Substitutions in a minibinder against a Cellia C-type lectin domain-containing protein

Target sequence: MVMNQVYVAFLHPLNFFESWQECNINGGYLASIESPAEQALVEKAMAKARNQTAVYYVGGTAIGRDGRWMWIGLNKEFAHRGYRNFYHDELNNISRGQNCLTVGNWDKPNRGKWDELECTTKVDGYICAFPVVADSAFVDARG

Starting minibinder, 67 residues: MAEPPVSDEEVARLLERLLDRYRDASGPIEFVVTFPSAEDGGEARVVLRDTRLVRRDPERRLEELLA

Co-folded model of the target and the binder:
């Protein structure tokens, strides 16, 4: 992902759909995490938050896609062999209706591992990504 | 030292917008902003904010928002 993204972790309990709306209303989107560098930024935000056990929605979802994950903020399927950071090594929770992605401190403080969850479940917060409008690149992407 | 991919001014504007958006929220909303910083050659910087601690100061300087 481009270096001109700002990540914001909100401690504001919502479900996936409400979180998606909040990011969009604020001018961003639910965060995508496609690299170790992006994961590190997310983890730094989680490490600073006062709630060290918080769980956050991010933009990963398979809802309505029969187990095919996408980053909803990017309108982009997960890359084949792309970066993954799941708490577990298998994606077997999809068949149980767990079609939305969270990050949390599942085993150790500030790990930021991913886990699937049912999309209407409220969690502690969500992470938005905000494109930096420092030049015309953002406008061009819209045009 | 290279110029940052994310300017401090752009981050400050985002912070002002978020604080303003939630100033009337029924309860406090904490948020943590993470961005590459020009001061450290693009290394990540982390800022914690809490809507309960927002002070309405029209003369607030940019560096105070990012402190």

The site on this lectin domain protein centred on the strand from Gln5 to Leu11, which paired with the binder's first strand through backbone hydrogen bonds. On one side, the binder's first helix covered target Val6, Val8, Phe10 and Phe130 and reached Glu22 and Asn26. On the other, the binder's strands lay against the target helix carrying Leu41, Lys44 and Lys48. All structures and outcomes here were computed rather than measured, and real binding may differ.

The first mutant changed binder glutamate 10 to asparagine, arginine 17 to phenylalanine, phenylalanine 31 to tyrosine and phenylalanine 35 to lysine. In the prediction, it seemed to bind far less strongly than the starting design, which remained the running best. Arg17 had hydrogen-bonded to the backbone of target Asn26, while Phe31 and Phe35 had covered target Val8, Phe10 and Val6. No reliable complex emerged, perhaps because polar groups suited that hydrophobic patch poorly.

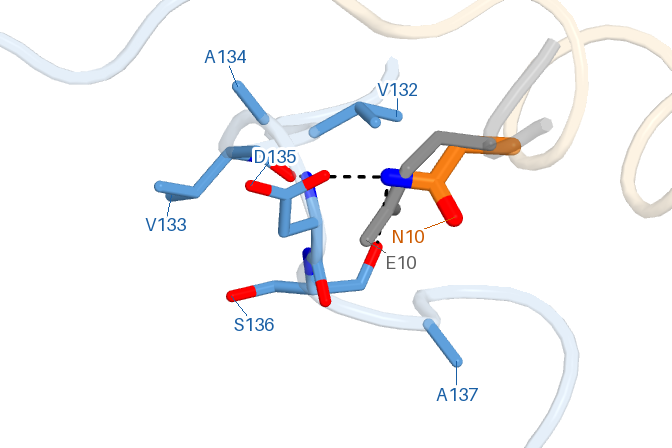
Glutamate 10 to asparagine near target Val132 to Ala137, with the old side chain gray, the new one orange and target residues blue. Dashes in these pictures mark polar contacts in a single prediction; the discussion ignores those that don't recur across predictions.

The predicted effect of serine 7 to proline, judged against the running best, was an improvement in binding. The serine had no lasting target contact, whereas the proline grazed target Val133, Ala134 and Asp135, and binder Pro4 gained packing against target Val2. Proline restricts the backbone and may have steadied this loop. The substitution was carried forward.

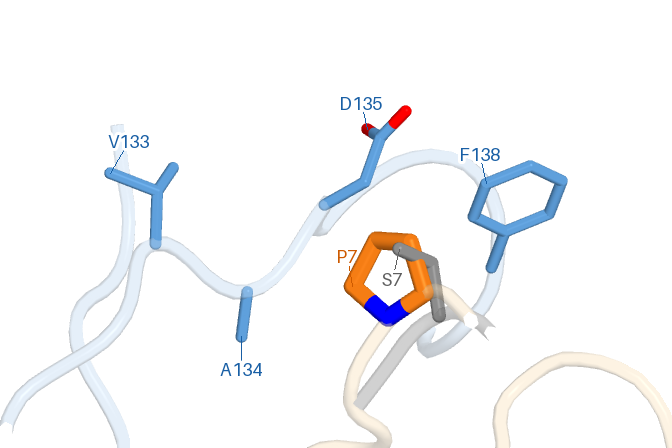
Serine 7 to proline, with target Val133, Ala134 and Asp135.

Relative to the running best, methionine 1 to serine did not appreciably alter the modelled association. A glancing contact with target Ala37 disappeared, as did the packing of binder Thr34 against target Lys44 and Ala45, apparently at little cost. The serine was not kept.

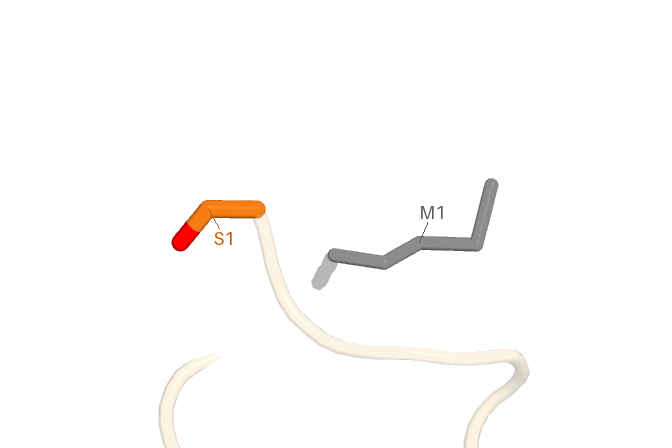
Methionine 1 to serine, with the old binder overlaid on the new pose and no target residue nearby.

The next mutant combined glutamate 3 to valine, proline 4 to arginine, proline 36 to valine and aspartate 50 to arginine. It was predicted to bind more strongly than the running best. Glu3 had sat near the similarly charged target Glu38, whereas Val3 packed against target Ala37, Glu38 and Leu41. Val36 also settled against that leucine, and Arg4 lay on target Met3 and Gln5, replacing the proline's contacts with target Val2, Asn4 and Ala134. Less repulsion and better packing may have outweighed the cost at binder position 50, where a salt bridge to target Arg50 became a pairing of positive charges. All four were carried forward, their separate contributions unknown.

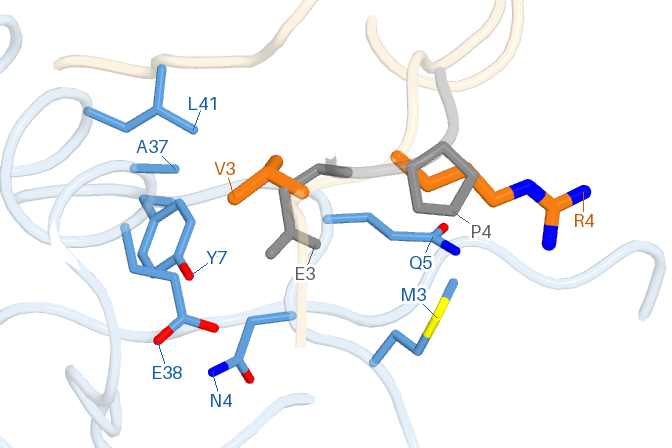
Glutamate 3 to valine and proline 4 to arginine, with target Met3, Gln5, Ala37, Glu38 and Leu41.

The computed effect of leucine 65 to valine was a large reduction in binding. Neither residue made steady contact from the binder's second helix, although binder Val46 lost its packing against target Lys44. The contacts did little to explain so large a drop.

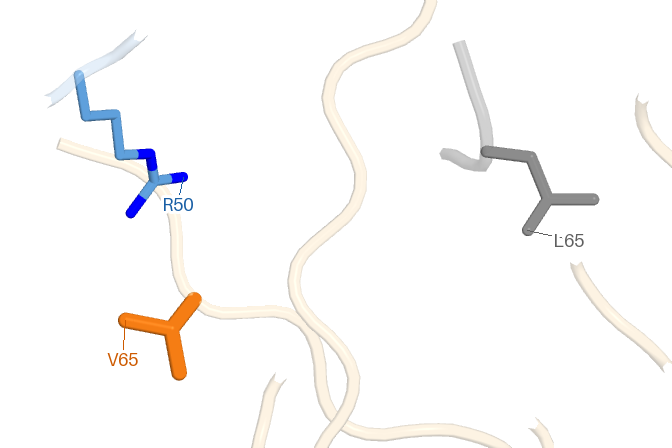
Leucine 65 to valine, with target Arg50 and the old binder overlaid on the new pose.

Relative to the running best, arginine 21 to tyrosine greatly weakened the predicted association. The arginine had formed a salt bridge with target Glu22, rested on Ile25 and hydrogen-bonded to Asn26. Tyrosine lacks its charge and flexibility, which may be why the mutant could not be placed reliably.

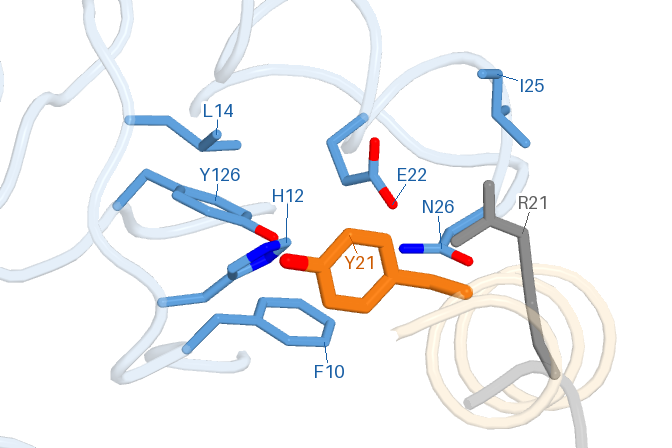
Arginine 21 to tyrosine, overlaid on the earlier pose beside target Glu22, Ile25 and Asn26.

A mutant with methionine 1 to serine, alanine 2 to aspartate, valine 11 to alanine and alanine 38 to arginine seemed, as modelled, to bind far less strongly than the running best. Met1 had only brushed target Ser35 and Glu38, Val11 had skimmed target Val6, and neither original alanine had a steady partner. These sparse contacts did not explain why the binding mode became uncertain.

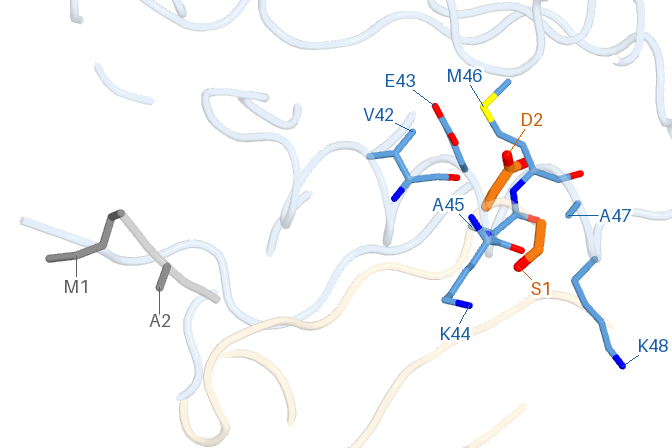
Methionine 1 to serine and alanine 2 to aspartate, overlaid on the earlier pose with target Val42 to Lys48.

For tyrosine 22 to methionine, the expected effect on binding was a large reduction. The tyrosine had packed against target Phe10 and Asn26 and hydrogen-bonded to target Glu22 and Asn26. Methionine offers neither ring nor hydroxyl, a plausible reason that no convincing complex formed.

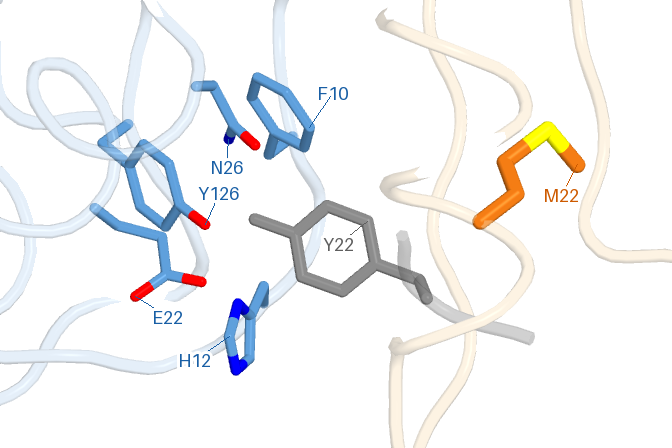
Tyrosine 22 to methionine, overlaid on the earlier pose beside target Phe10, Glu22 and Asn26.

Together, methionine 1 to serine, arginine 4 to leucine, arginine 21 to tyrosine and valine 46 to threonine sharply weakened the computed association, leaving the binder's placement unresolved. Arg4 had contacted target Met3 and Gln5, and Val46 target Lys44 and Lys48. Tyr21 had been very costly alone and could have sufficed here.

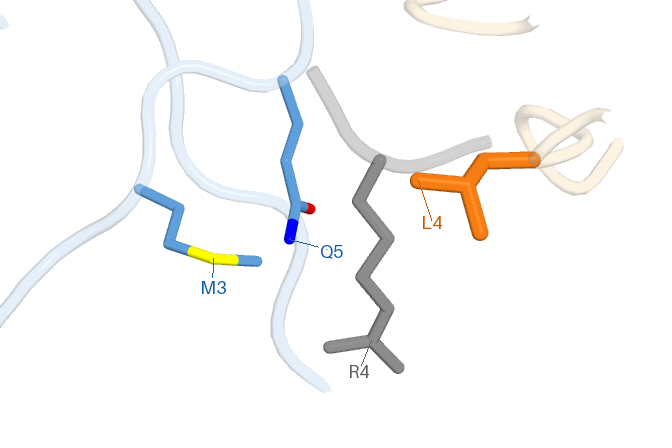
Arginine 4 to leucine, overlaid on the earlier pose beside target Met3 and Gln5.

The arginine 23 to tyrosine mutant was predicted to bind much less strongly than the running best. It had no dependable position on the target, yet this loop arginine had held no steady contact, so the interface offered no explanation.

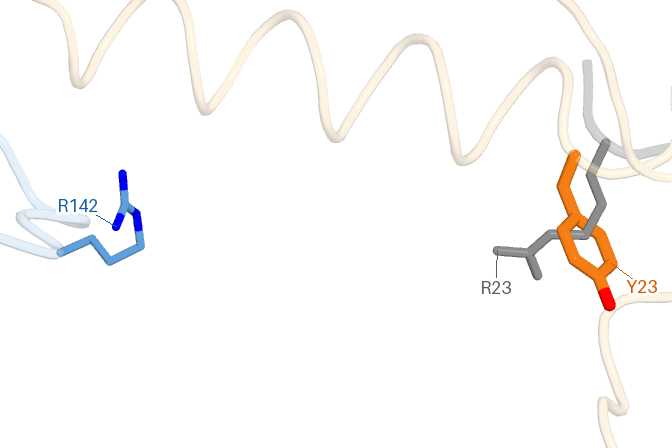
Arginine 23 to tyrosine, with target Arg142.

The joint effect of arginine 4 to glutamate, serine 37 to valine, valine 46 to threonine and arginine 60 to alanine was a large reduction in predicted binding, with no clear docking arrangement. Only Arg4 and Val46 had engaged the target. Disturbed packing on target Met3 and Gln5, or on Lys44 and Lys48, may have contributed, but no substitution was isolated.

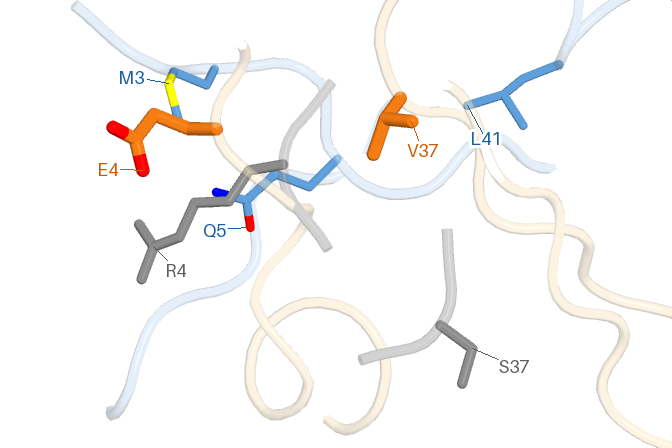
Arginine 4 to glutamate and serine 37 to valine, overlaid on the earlier pose with target Met3, Gln5 and Leu41.

Relative to the running best, leucine 14 to valine, arginine 17 to glutamine, arginine 21 to valine and valine 46 to leucine greatly weakened the modelled association. Leu14 had covered target Val6 and Phe130, and both arginines had bonded to target Asn26. The new complex was too uncertain to read, but Val21 could not supply the salt bridge to target Glu22, and two added valines may have destabilised the helix.

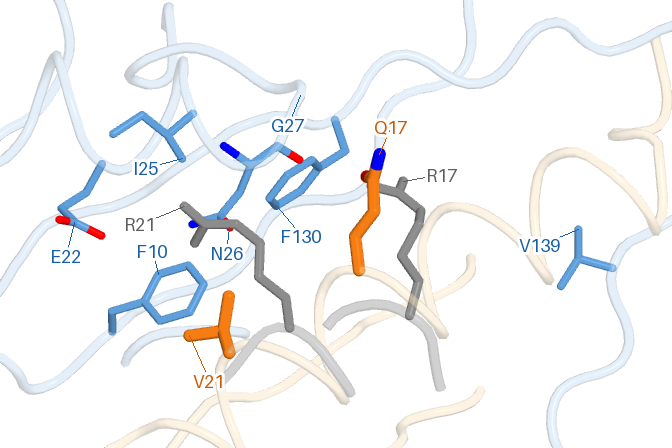
Arginine 21 to valine and arginine 17 to glutamine, with target Glu22, Ile25 and Asn26.

The valine 11 to proline mutant seemed in the model to bind far less strongly than the running best. The valine had made only light contact with target Val6. Proline lacks the backbone hydrogen bond donor that a helix needs, so distortion of the binder's first helix could explain the absence of a well-defined complex.

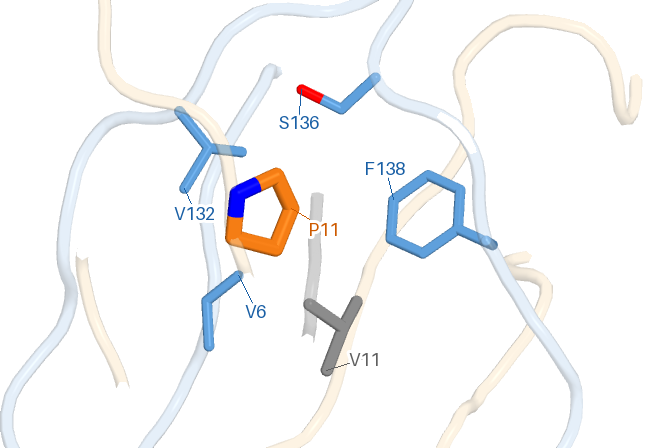
Valine 11 to proline, with target Val6 and Val132.

The predicted effect of leucine 48 to phenylalanine was a large reduction in binding. The leucine had rested against target Lys48, but the ring found no steady partner. Binder Arg4 also lost target Met3, and binder Val32 lost target Ala49, suggesting that the extra bulk shifted the fit.

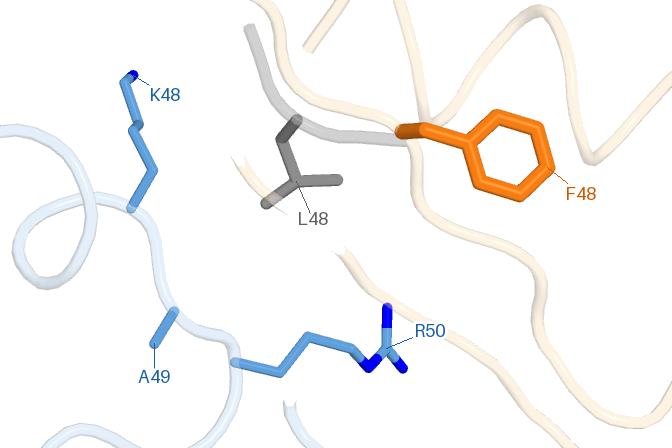
Leucine 48 to phenylalanine, with target Lys48, Ala49 and Arg50.

Relative to the running best, leucine 18 to arginine severely weakened the expected association. The leucine had nestled against target Val8, Phe10 and Asn26. Burying a charge on this largely hydrophobic surface was probably costly, and no trustworthy placement was found.

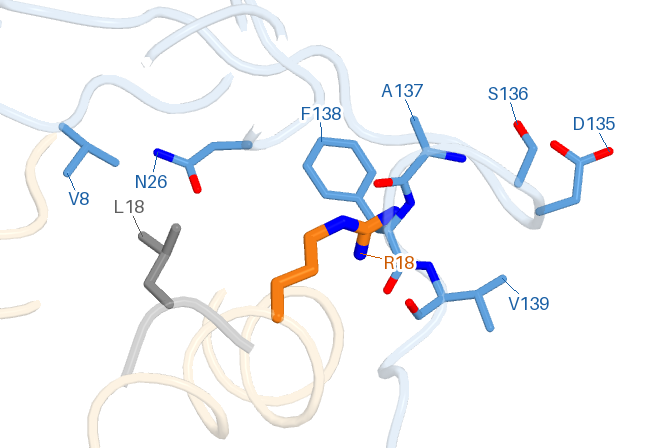
Leucine 18 to arginine, overlaid on the earlier pose beside target Val8 and Asn26.

A mutant with valine 6 to isoleucine, glutamate 10 to glutamine, leucine 14 to proline and leucine 48 to isoleucine was computed to bind far less strongly than the running best, with its orientation in doubt. Binder Val6 had packed against target Gln5, Val6 and Val132, and Leu14 against target Val6 and Phe130. Proline within the helix was the likeliest cause, though the milder substitutions could not be excluded.

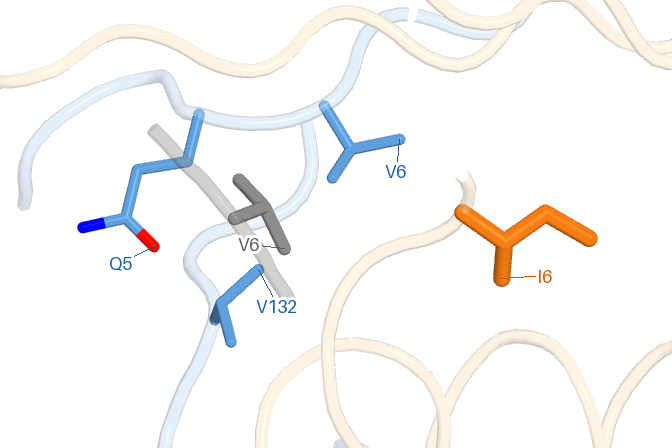
Valine 6 to isoleucine, overlaid on the earlier pose beside target Gln5, Val6 and Val132.

The modelled effect of glutamate 10 to isoleucine, arginine 17 to valine, arginine 21 to tyrosine and valine 33 to phenylalanine was a large reduction in binding, and no credible complex resulted. Tyr21 again could have sufficed. The mutant also removed the arginine that bonded to the backbone of target Asn26, and put a bulky ring where Val33 had fitted against target Val8.

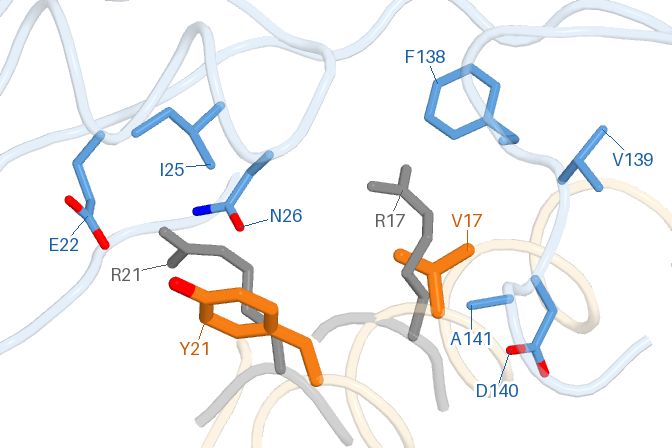
Arginine 21 to tyrosine and arginine 17 to valine, overlaid on the earlier pose with target Glu22, Ile25 and Asn26.

The best design overall carried glutamate 3 to valine, proline 4 to arginine, serine 7 to proline, proline 36 to valine and aspartate 50 to arginine. Its interface was modelled with confidence, and its predicted binding was far better than that of the starting design.

Final sequence: MAVRPVPDEEVARLLERLLDRYRDASGPIEFVVTFVSAEDGGEARVVLRRTRLVRRDPERRLEELLA

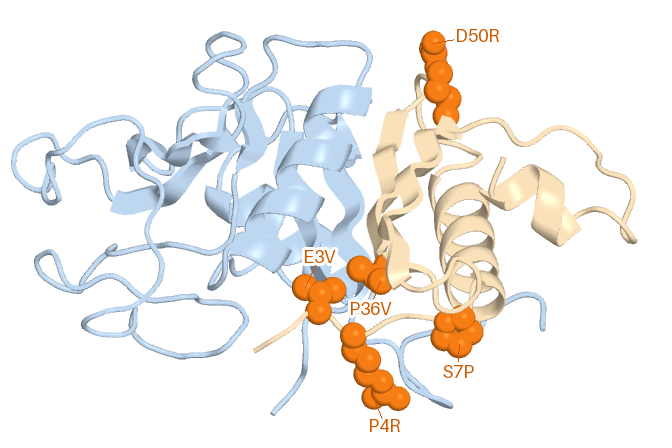
The final complex, with the target pale blue, the binder pale orange and side chains that differ from the start as orange spheres.

The predictions favored a binder whose Glu30, Val32 and Thr34 paired with the target strand, while hydrophobic Leu14, Leu18, Phe31, Val33 and Phe35 covered target Val6, Val8 and Phe10. Single substitutions supported keeping leucines at binder positions 18 and 48, along with a positive Arg21 and an aromatic, hydrogen-bonding Tyr22 facing target Glu22 and Asn26. Proline suited binder loop position 7. Small hydrophobic residues at binder positions 3 and 36, beside target Leu41, were favored as part of a group. The predictions argued against proline in the first helix, a positive charge at position 18 and an aromatic ring at 21 or 48, and against assuming that binder residues away from the interface, such as Arg23 and Leu65, were free to change.